Q: The target is a minor tail protein from Stormageddonvirus, paired with a 79-residue minibinder.

Target sequence: MTARIPFRSTIRISRRVLEFLQGTHAYQSPNDRQIVSDVDRWLMEAIQNAEGDMRKDGSIRAELTTQERNALWNYVHTMRIGAQENLPDPDARGDYLAAKALMQQLEEI

Starting binder sequence: MDLLLLYALVAVAPMAFFPQLQGITEKQFEKITKKLIKLAKKKIKEGKPPEEIIEELKKLAKKLVDKYVKENEDNSSNN

A model of the two together, with the target as the first chain:
């Protein structure tokens, strides 16, 4: 029996979303890290591996499994809701737009 | 208010229960997140340290996630 290969799709993650994800990583307890730490480890590895492909705006390209896509969607959905609750603050507006753009990409895959 | 701090604190709490999040709907997740944001803003304004805020958010997140998972299971039983 052949193991099922996870679906992989390419997305682009903006610098604002990366900063948010780094923040979530900084506040996660080691005791909580089971499935969440796989996403965090993937993100750190994706940043490291994409260093040569990083655009001048600080965005990276990433390939995700289905589980990673689902976890990233939950993170970014929280960012979108939180930013929306703080409009019309200009920083919140930028965060909202960045989160919305990534969620649209995740919904297409 | 530090917006990235707010988002990070709110996001970490439900993700501690990520496997269980697969048992709730997108709309249910939105409801949970809005309640967590409200609580987080309150605790940040009270000057609570991030570690204390996260523990309170996790308690609420666990309660709400467990509630919606059970509701979804009960509805699918369809008795």
């Amino acid at each position: 029996m052949t193991a099922r290969i996870p679906f992989r799709s390419t997305i682009r993650i903006s610098r604002r979303v990366l900063e948010f994800l780094q923040g979530t990583h900084a506040y996660q307890s080691p005791n909580d890290r089971q499935i969440v730490s796989d996403v965090d480890r993937w993100l750190m590895e994706a940043i490291q591996n994409a260093e040569g492909d990083m655009r001048k705006d600080g965005s990276i390209r990433a390939e995700l499994t289905t589980q990673e896509r689902n976890a990233l969607w939950n993170y970014v959905h929280t960012m979108r809701i939180g930013a929306q609750e703080n409009l019309p603050d200009p920083d919140a507006r930028g965060d909202y737009l960045a989160a919305k753009a990534l969620m649209q990409q995740l919904e297409e895959i | 208010m530090d917006l990235l701090l707010l988002y990070a604190l709110v996001a970490v709490a439900p993700m501690a229960f990520f496997p269980q999040l697969q048992g709730i709907t997108e709309k249910q997740f939105e409801k949970i997140t809005k309640k967590l944001i409200k609580l987080a803003k309150k605790k940040i304004k009270e000057g609570k340290p991030p570690e204390e805020i996260i523990e309170e958010l996790k308690k609420l997140a666990k309660k709400l996630v467990d509630k919606y998972v059970k509701e979804n299971e009960d509805n699918s039983s369809n008795n």

What does the site look like?

A: It is mostly helical. Binder helix 1 lies against target F20, Y27 and Y75, while helix 2 covers target H77, T78 and I81. The structures are all computed, so read every effect on binding as a prediction, not a measurement. Mutations are always in the binder, and each design builds on the parent sequence, the best so far.

Q: Up, down or flat: how does L3N/V10K/F29Y affect predicted binding?

A: Sharply down, with no reliable pose. In the parent sequence, L3 touches target A92 and V10 touches target T78. Putting polar groups at these hydrophobic contacts may be costly.

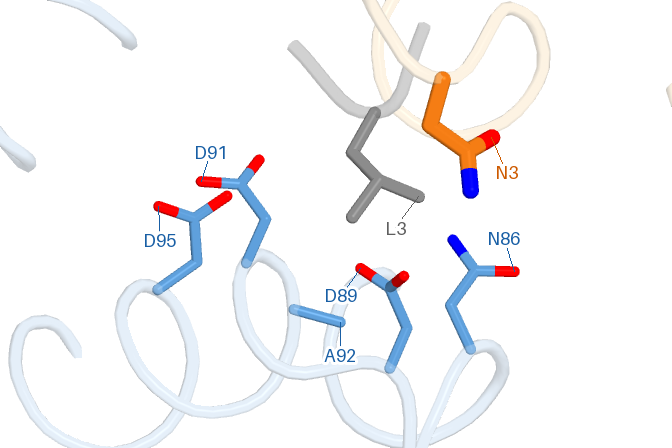
L3N near target N86, D91 and A92, with the old side chain gray, the new one orange and target residues blue. Throughout, dashed lines are the polar contacts of just the one model drawn; only those that persist from model to model count as bonds in the text.

Q: Is Y7F/E30R/I37M a weaker or stronger partner?

A: Far weaker, the prediction says, and its placement is uncertain. Binder Y7 sits among target F20, M79 and A83 and hydrogen-bonds to target D95. Phenylalanine cannot make that bond, though the other mutations may contribute.

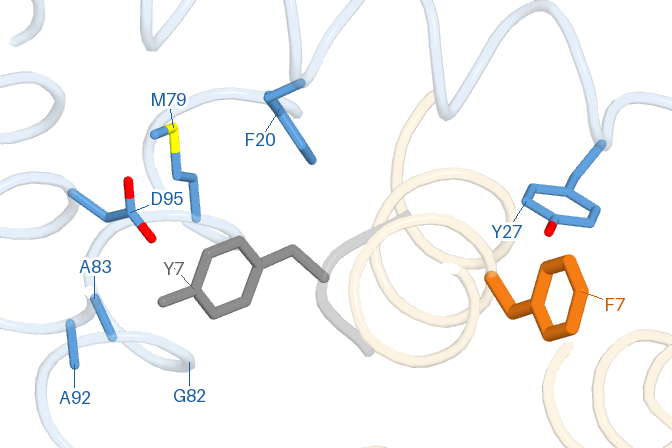
Y7F laid onto the parent pose, near target F20, M79 and D95.

Q: Gain, loss or no change from Y7R/F29I/T33I?

A: A large predicted loss, without a settled pose. The binder gives up aromatic rings facing target F20 and H77, and the replacements may cover those surfaces poorly.

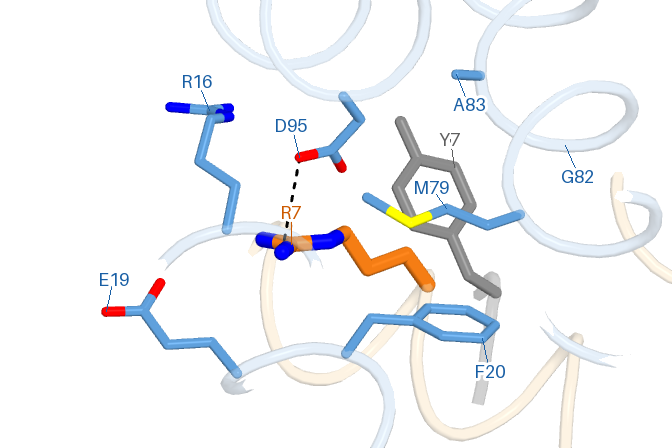
Y7R near target F20, M79 and D95.

Q: Where does Y7W/M15L/A16L land relative to the parent sequence?

A: Far below it in the predictions, with no dependable placement. Tryptophan may crowd the space Y7 fills, and branched leucine may fit against target A71 and Y75 less well than flexible M15.

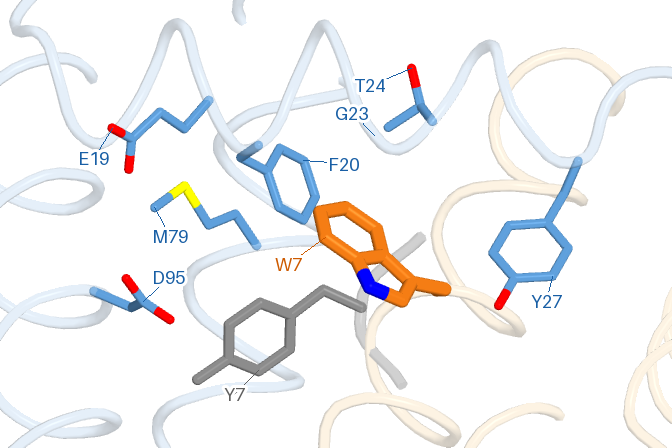
Y7W near target F20, M79 and D95.

Q: Is predicted binding increased, decreased or unchanged with Y7R/F18Y/F29K?

A: Greatly decreased. Binder R7 forms salt bridges with target D91 and D95, Y18 hydrogen-bonds to the target A71 backbone, and K29 bonds to target N74. But binder positions 3, 4, 7 and 29 lose packing, which the new polar links apparently cannot replace.

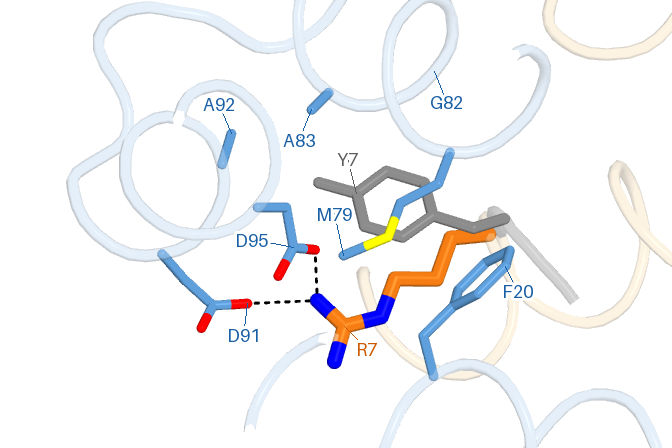
Y7R near target F20, D91 and D95.

Q: How does L4K/E26R/E71K alter the interaction?

A: It leaves the modeled interaction about the same. Binder R26 turns repulsion from target E107 into a salt bridge, while K4 loses the leucine's contact with target F20, so the effects may cancel. Binder position 71 makes no lasting contact either way.

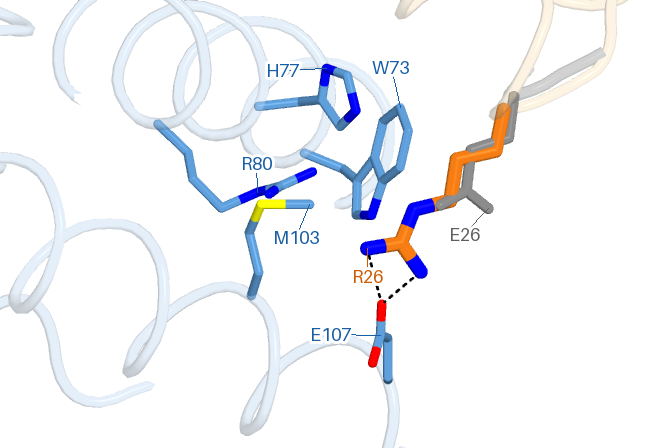
E26R near target W73 and E107.

Q: Does A8S/F18Y/Q22R send predicted binding up, down or neither?

A: Up, and this design becomes the parent sequence. Binder S8 trades contact with target Y27 for a hydrogen bond to the target T24 backbone, and Y18 bonds to the target A71 backbone. Binder R22 has no stable partner, so the new hydroxyls are plausible contributors, though neither is isolated.

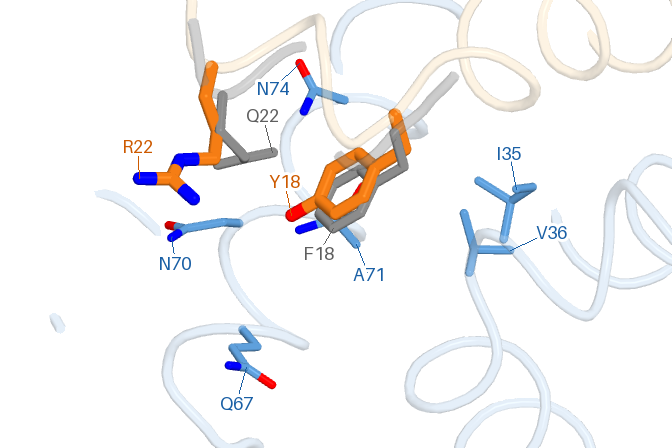
F18Y and Q22R near target V36, N70, A71 and N74.

Q: Does Y7I/F29T/T33W make a weaker or stronger partner?

A: A much weaker one is predicted, with no clear pose. Isoleucine lacks the ring and hydroxyl that Y7 offers target F20 and D95, and tryptophan may be too bulky beside target T78 and I81.

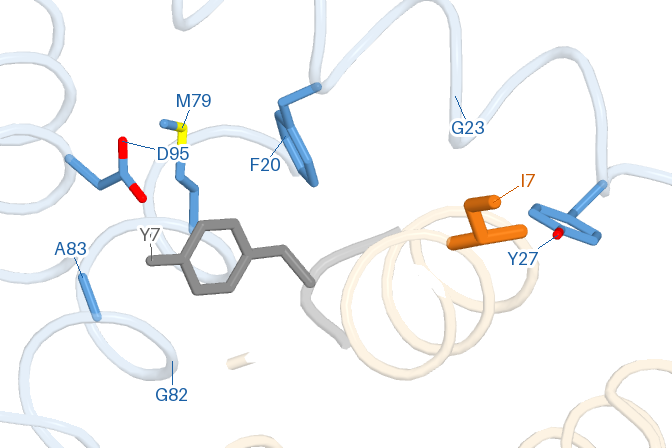
Y7I laid onto the parent pose, near target F20, M79 and D95.

Q: Is S8R/V10F/L21K a gain, a loss or no change?

A: A heavy computed loss, leaving the pose unresolved. Binder S8 fits closely against target G23 and T24, and V10 against target T78. Much larger side chains could push the helices apart.

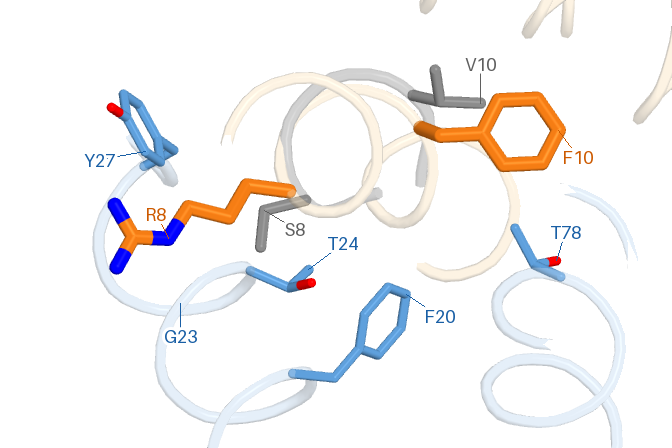
S8R and V10F near target G23, T24 and T78.

Q: Where does Y18F/T33I/I37V stand against the parent sequence?

A: On par in the predictions, so it is not kept. Binder F18 loses the backbone bond but still touches target V36 and A71. Binder I33 preserves the threonine's contacts, V37 lets go of target I81 and G82, and E30 gains a possibly compensating salt bridge with target R80.

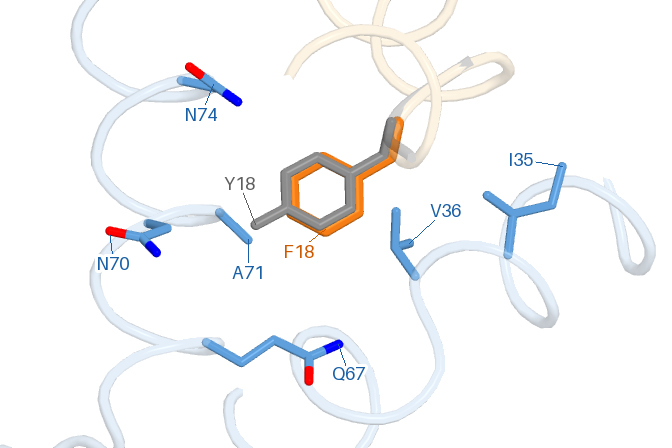
Y18F near target V36 and A71.

Q: Does S8A/A11P/T33I increase binding, decrease it or leave it unchanged?

A: Predicted binding decreases steeply, and no convincing pose emerges. Binder A11 faces target F20 and T78 from within helix 1. Proline lacks the backbone hydrogen a helix needs, making it the likeliest cause.

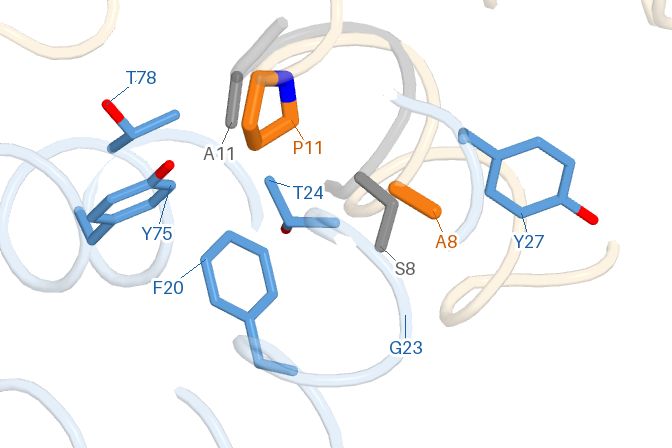
A11P and S8A near target F20, T24 and T78.

Q: What does S8A/Y18F/T33V do to the interaction?

A: The computed interaction stays about the same, and the parent sequence stands. The bonds to the target T24 and A71 backbones disappear, but all three positions still touch the target. Those bonds therefore seem dispensable here, perhaps offset by new packing between binder V12 and target T24.

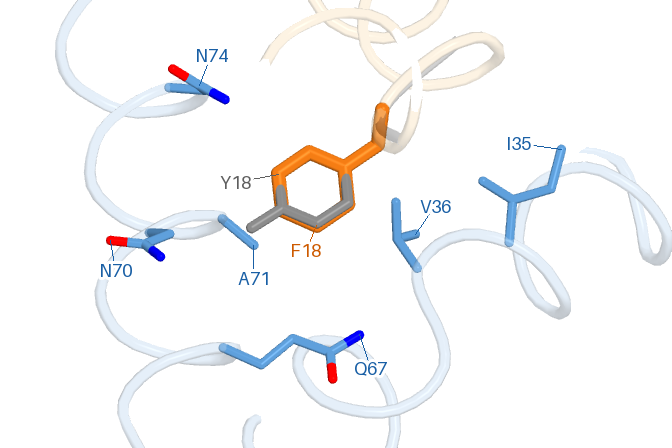
Y18F near target V36, N70 and A71.

Q: Up, down or flat for L6M/Y18F/E30K?

A: Far down, as modeled. Binder M6 reaches target G82, but F18 and M15 lose target A71, and S8 loses its backbone bond. Since Y18F is tolerated elsewhere, suspicion falls on M6 or on K30, whose positive charge may sit poorly near target R80.

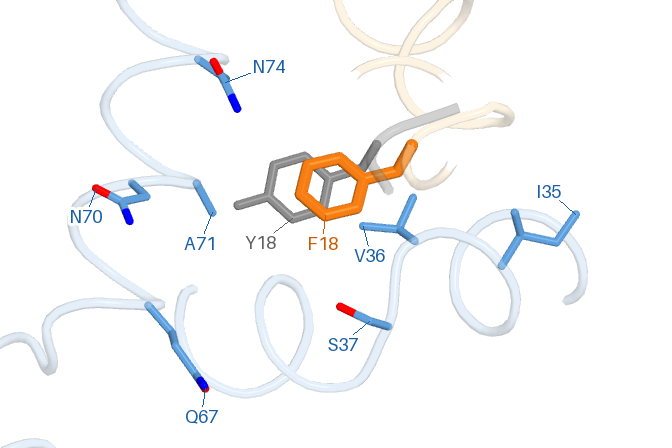
Y18F near target I35, V36 and A71.

Q: Is the M15Y/F29T/I37L design weaker or stronger?

A: Weaker, by prediction. Binder M15 rests on target V36, A71, N74 and Y75, and F29 on target N74 and H77, but neither replacement holds a contact. Tyrosine may be too bulky for the first spot and threonine too short for the second.

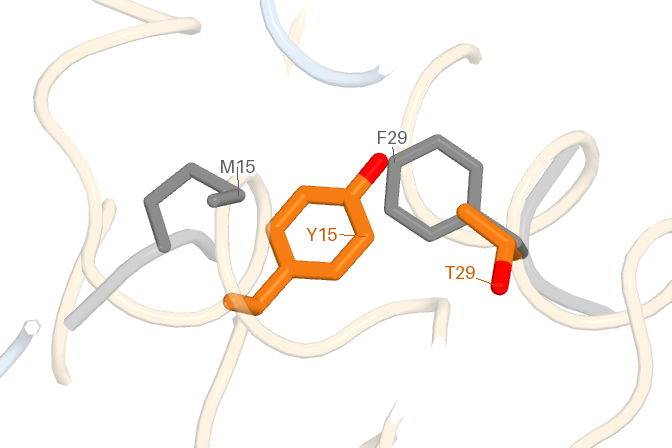
M15Y and F29T, with the parent binder laid onto the new pose and no target residue close enough to draw.

Q: Does L9R/V10T/K34I bring a gain, a loss or no change?

A: A large modeled loss, with placement in doubt. Binder L9 and V10 present hydrocarbon to target Y27 and T78, and a more polar helix face may suit them less.

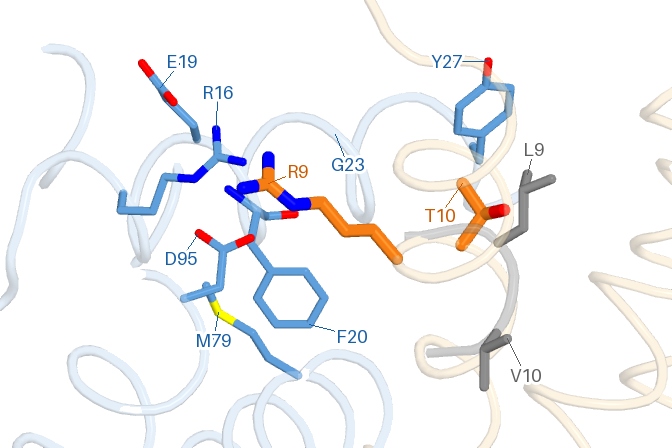
L9R and V10T laid onto the parent pose, with target F20, G23 and Y27.

Q: Where does Y7L/L9Y/F29W land?

A: Far below the parent sequence in predicted binding. Binder L7 still touches target F20 but misses target M79 and D95. Binder Y9 keeps target Y27, while W29 loses target N74. Contacts also slip at binder M15, Y18 and P19, suggesting that helix 1 sits differently.

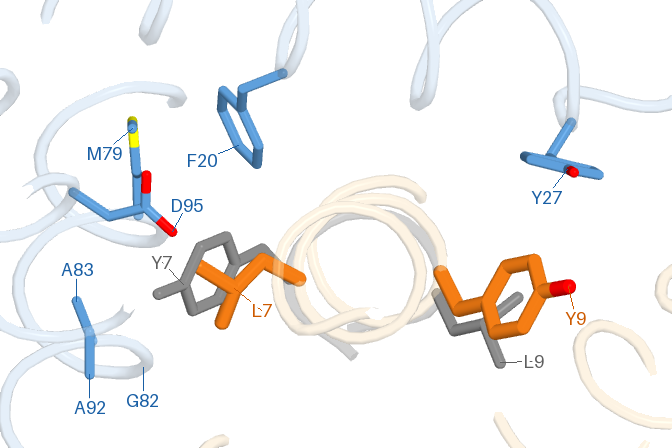
Y7L and L9Y near target F20, Y27, M79 and D95.

Q: Increased, decreased or unchanged: what is binding like with L4Q/T33I/I37T?

A: Increased, by prediction, making this the new parent sequence. Binder Q4 retains contact with target E19 and F20, and its amide adds hydrogen bonds to target D95 and the target F20 backbone. Binder I33 offers target T78 and I81 a more hydrophobic surface, while T37 touches only target E85. The new bonds probably help, but the credit cannot be divided.

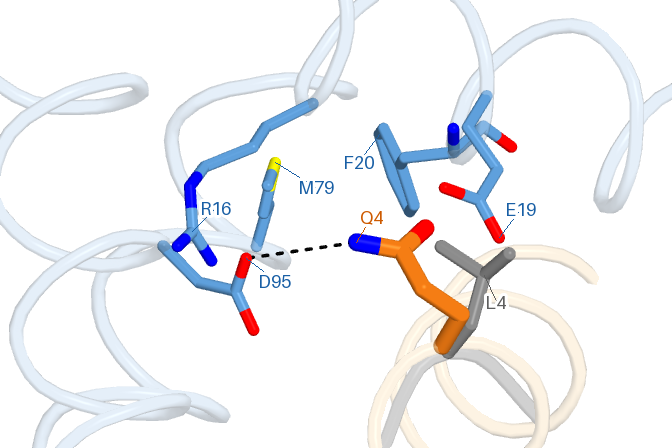
L4Q near target E19, F20 and D95.

Q: How does L6S/L9F/Y18F change the interaction?

A: The predicted interaction is greatly diminished. Binder F18 loses target A71, and F29 loses target T78, although F9 still meets target Y27 and position 6 has little contact to lose. These modest changes do not fully explain the drop.

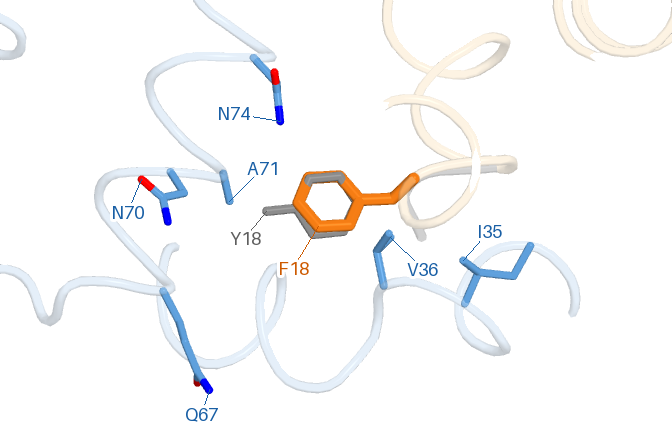
Y18F near target V36, A71 and N74.

Q: Is predicted binding up, down or flat with Q4H/L9A/L21F?

A: Down by a wide margin. Binder H4 loses the glutamine's hydrogen bonds, A9 no longer reaches target Y27, and F21 finds no lasting partner. Binder Y7 and S8 also lose contacts, so helix 1 may be less securely seated.

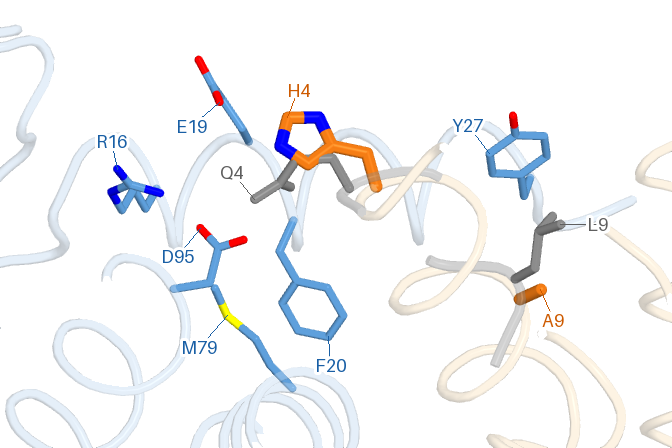
Q4H and L9A near target E19, F20, Y27 and D95.

Q: Which design is best overall?

A: The one carrying L4Q/A8S/F18Y/Q22R/T33I/I37T. Its predicted binding is far better than the starting design's, and its interface is modeled with confidence.

Final sequence: MDLQLLYSLVAVAPMAFYPQLRGITEKQFEKIIKKLTKLAKKKIKEGKPPEEIIEELKKLAKKLVDKYVKENEDNSSNN

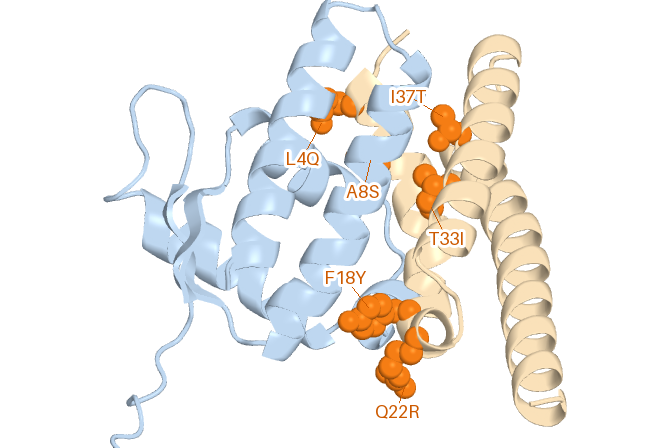
The final complex, with the target pale blue, the binder pale orange and side chains that differ from the start as orange spheres.

Q: What does this target want from a binder?

A: The predictions favor a closely fitting, largely hydrophobic helix 1 with well-placed hydrogen bonds. That means binder Y7 and Q4 against target F20 and D95, small residues at positions 8 and 11, L9 on target Y27, flexible M15 by target Y75, and an aromatic residue, preferably tyrosine, at 18. On helix 2, they favor F29 against target H77, E30 near target R80, and a modest branched side chain at 33.

They disfavor designs that replace binder Y7, L9, V10, M15 or F29, put a positive charge at 30, crowd position 8, or place proline within helix 1. Because the mutations come in groups, each preference is an inference. The broad pattern is that new polar bonds seem to help when the main hydrophobic packing survives.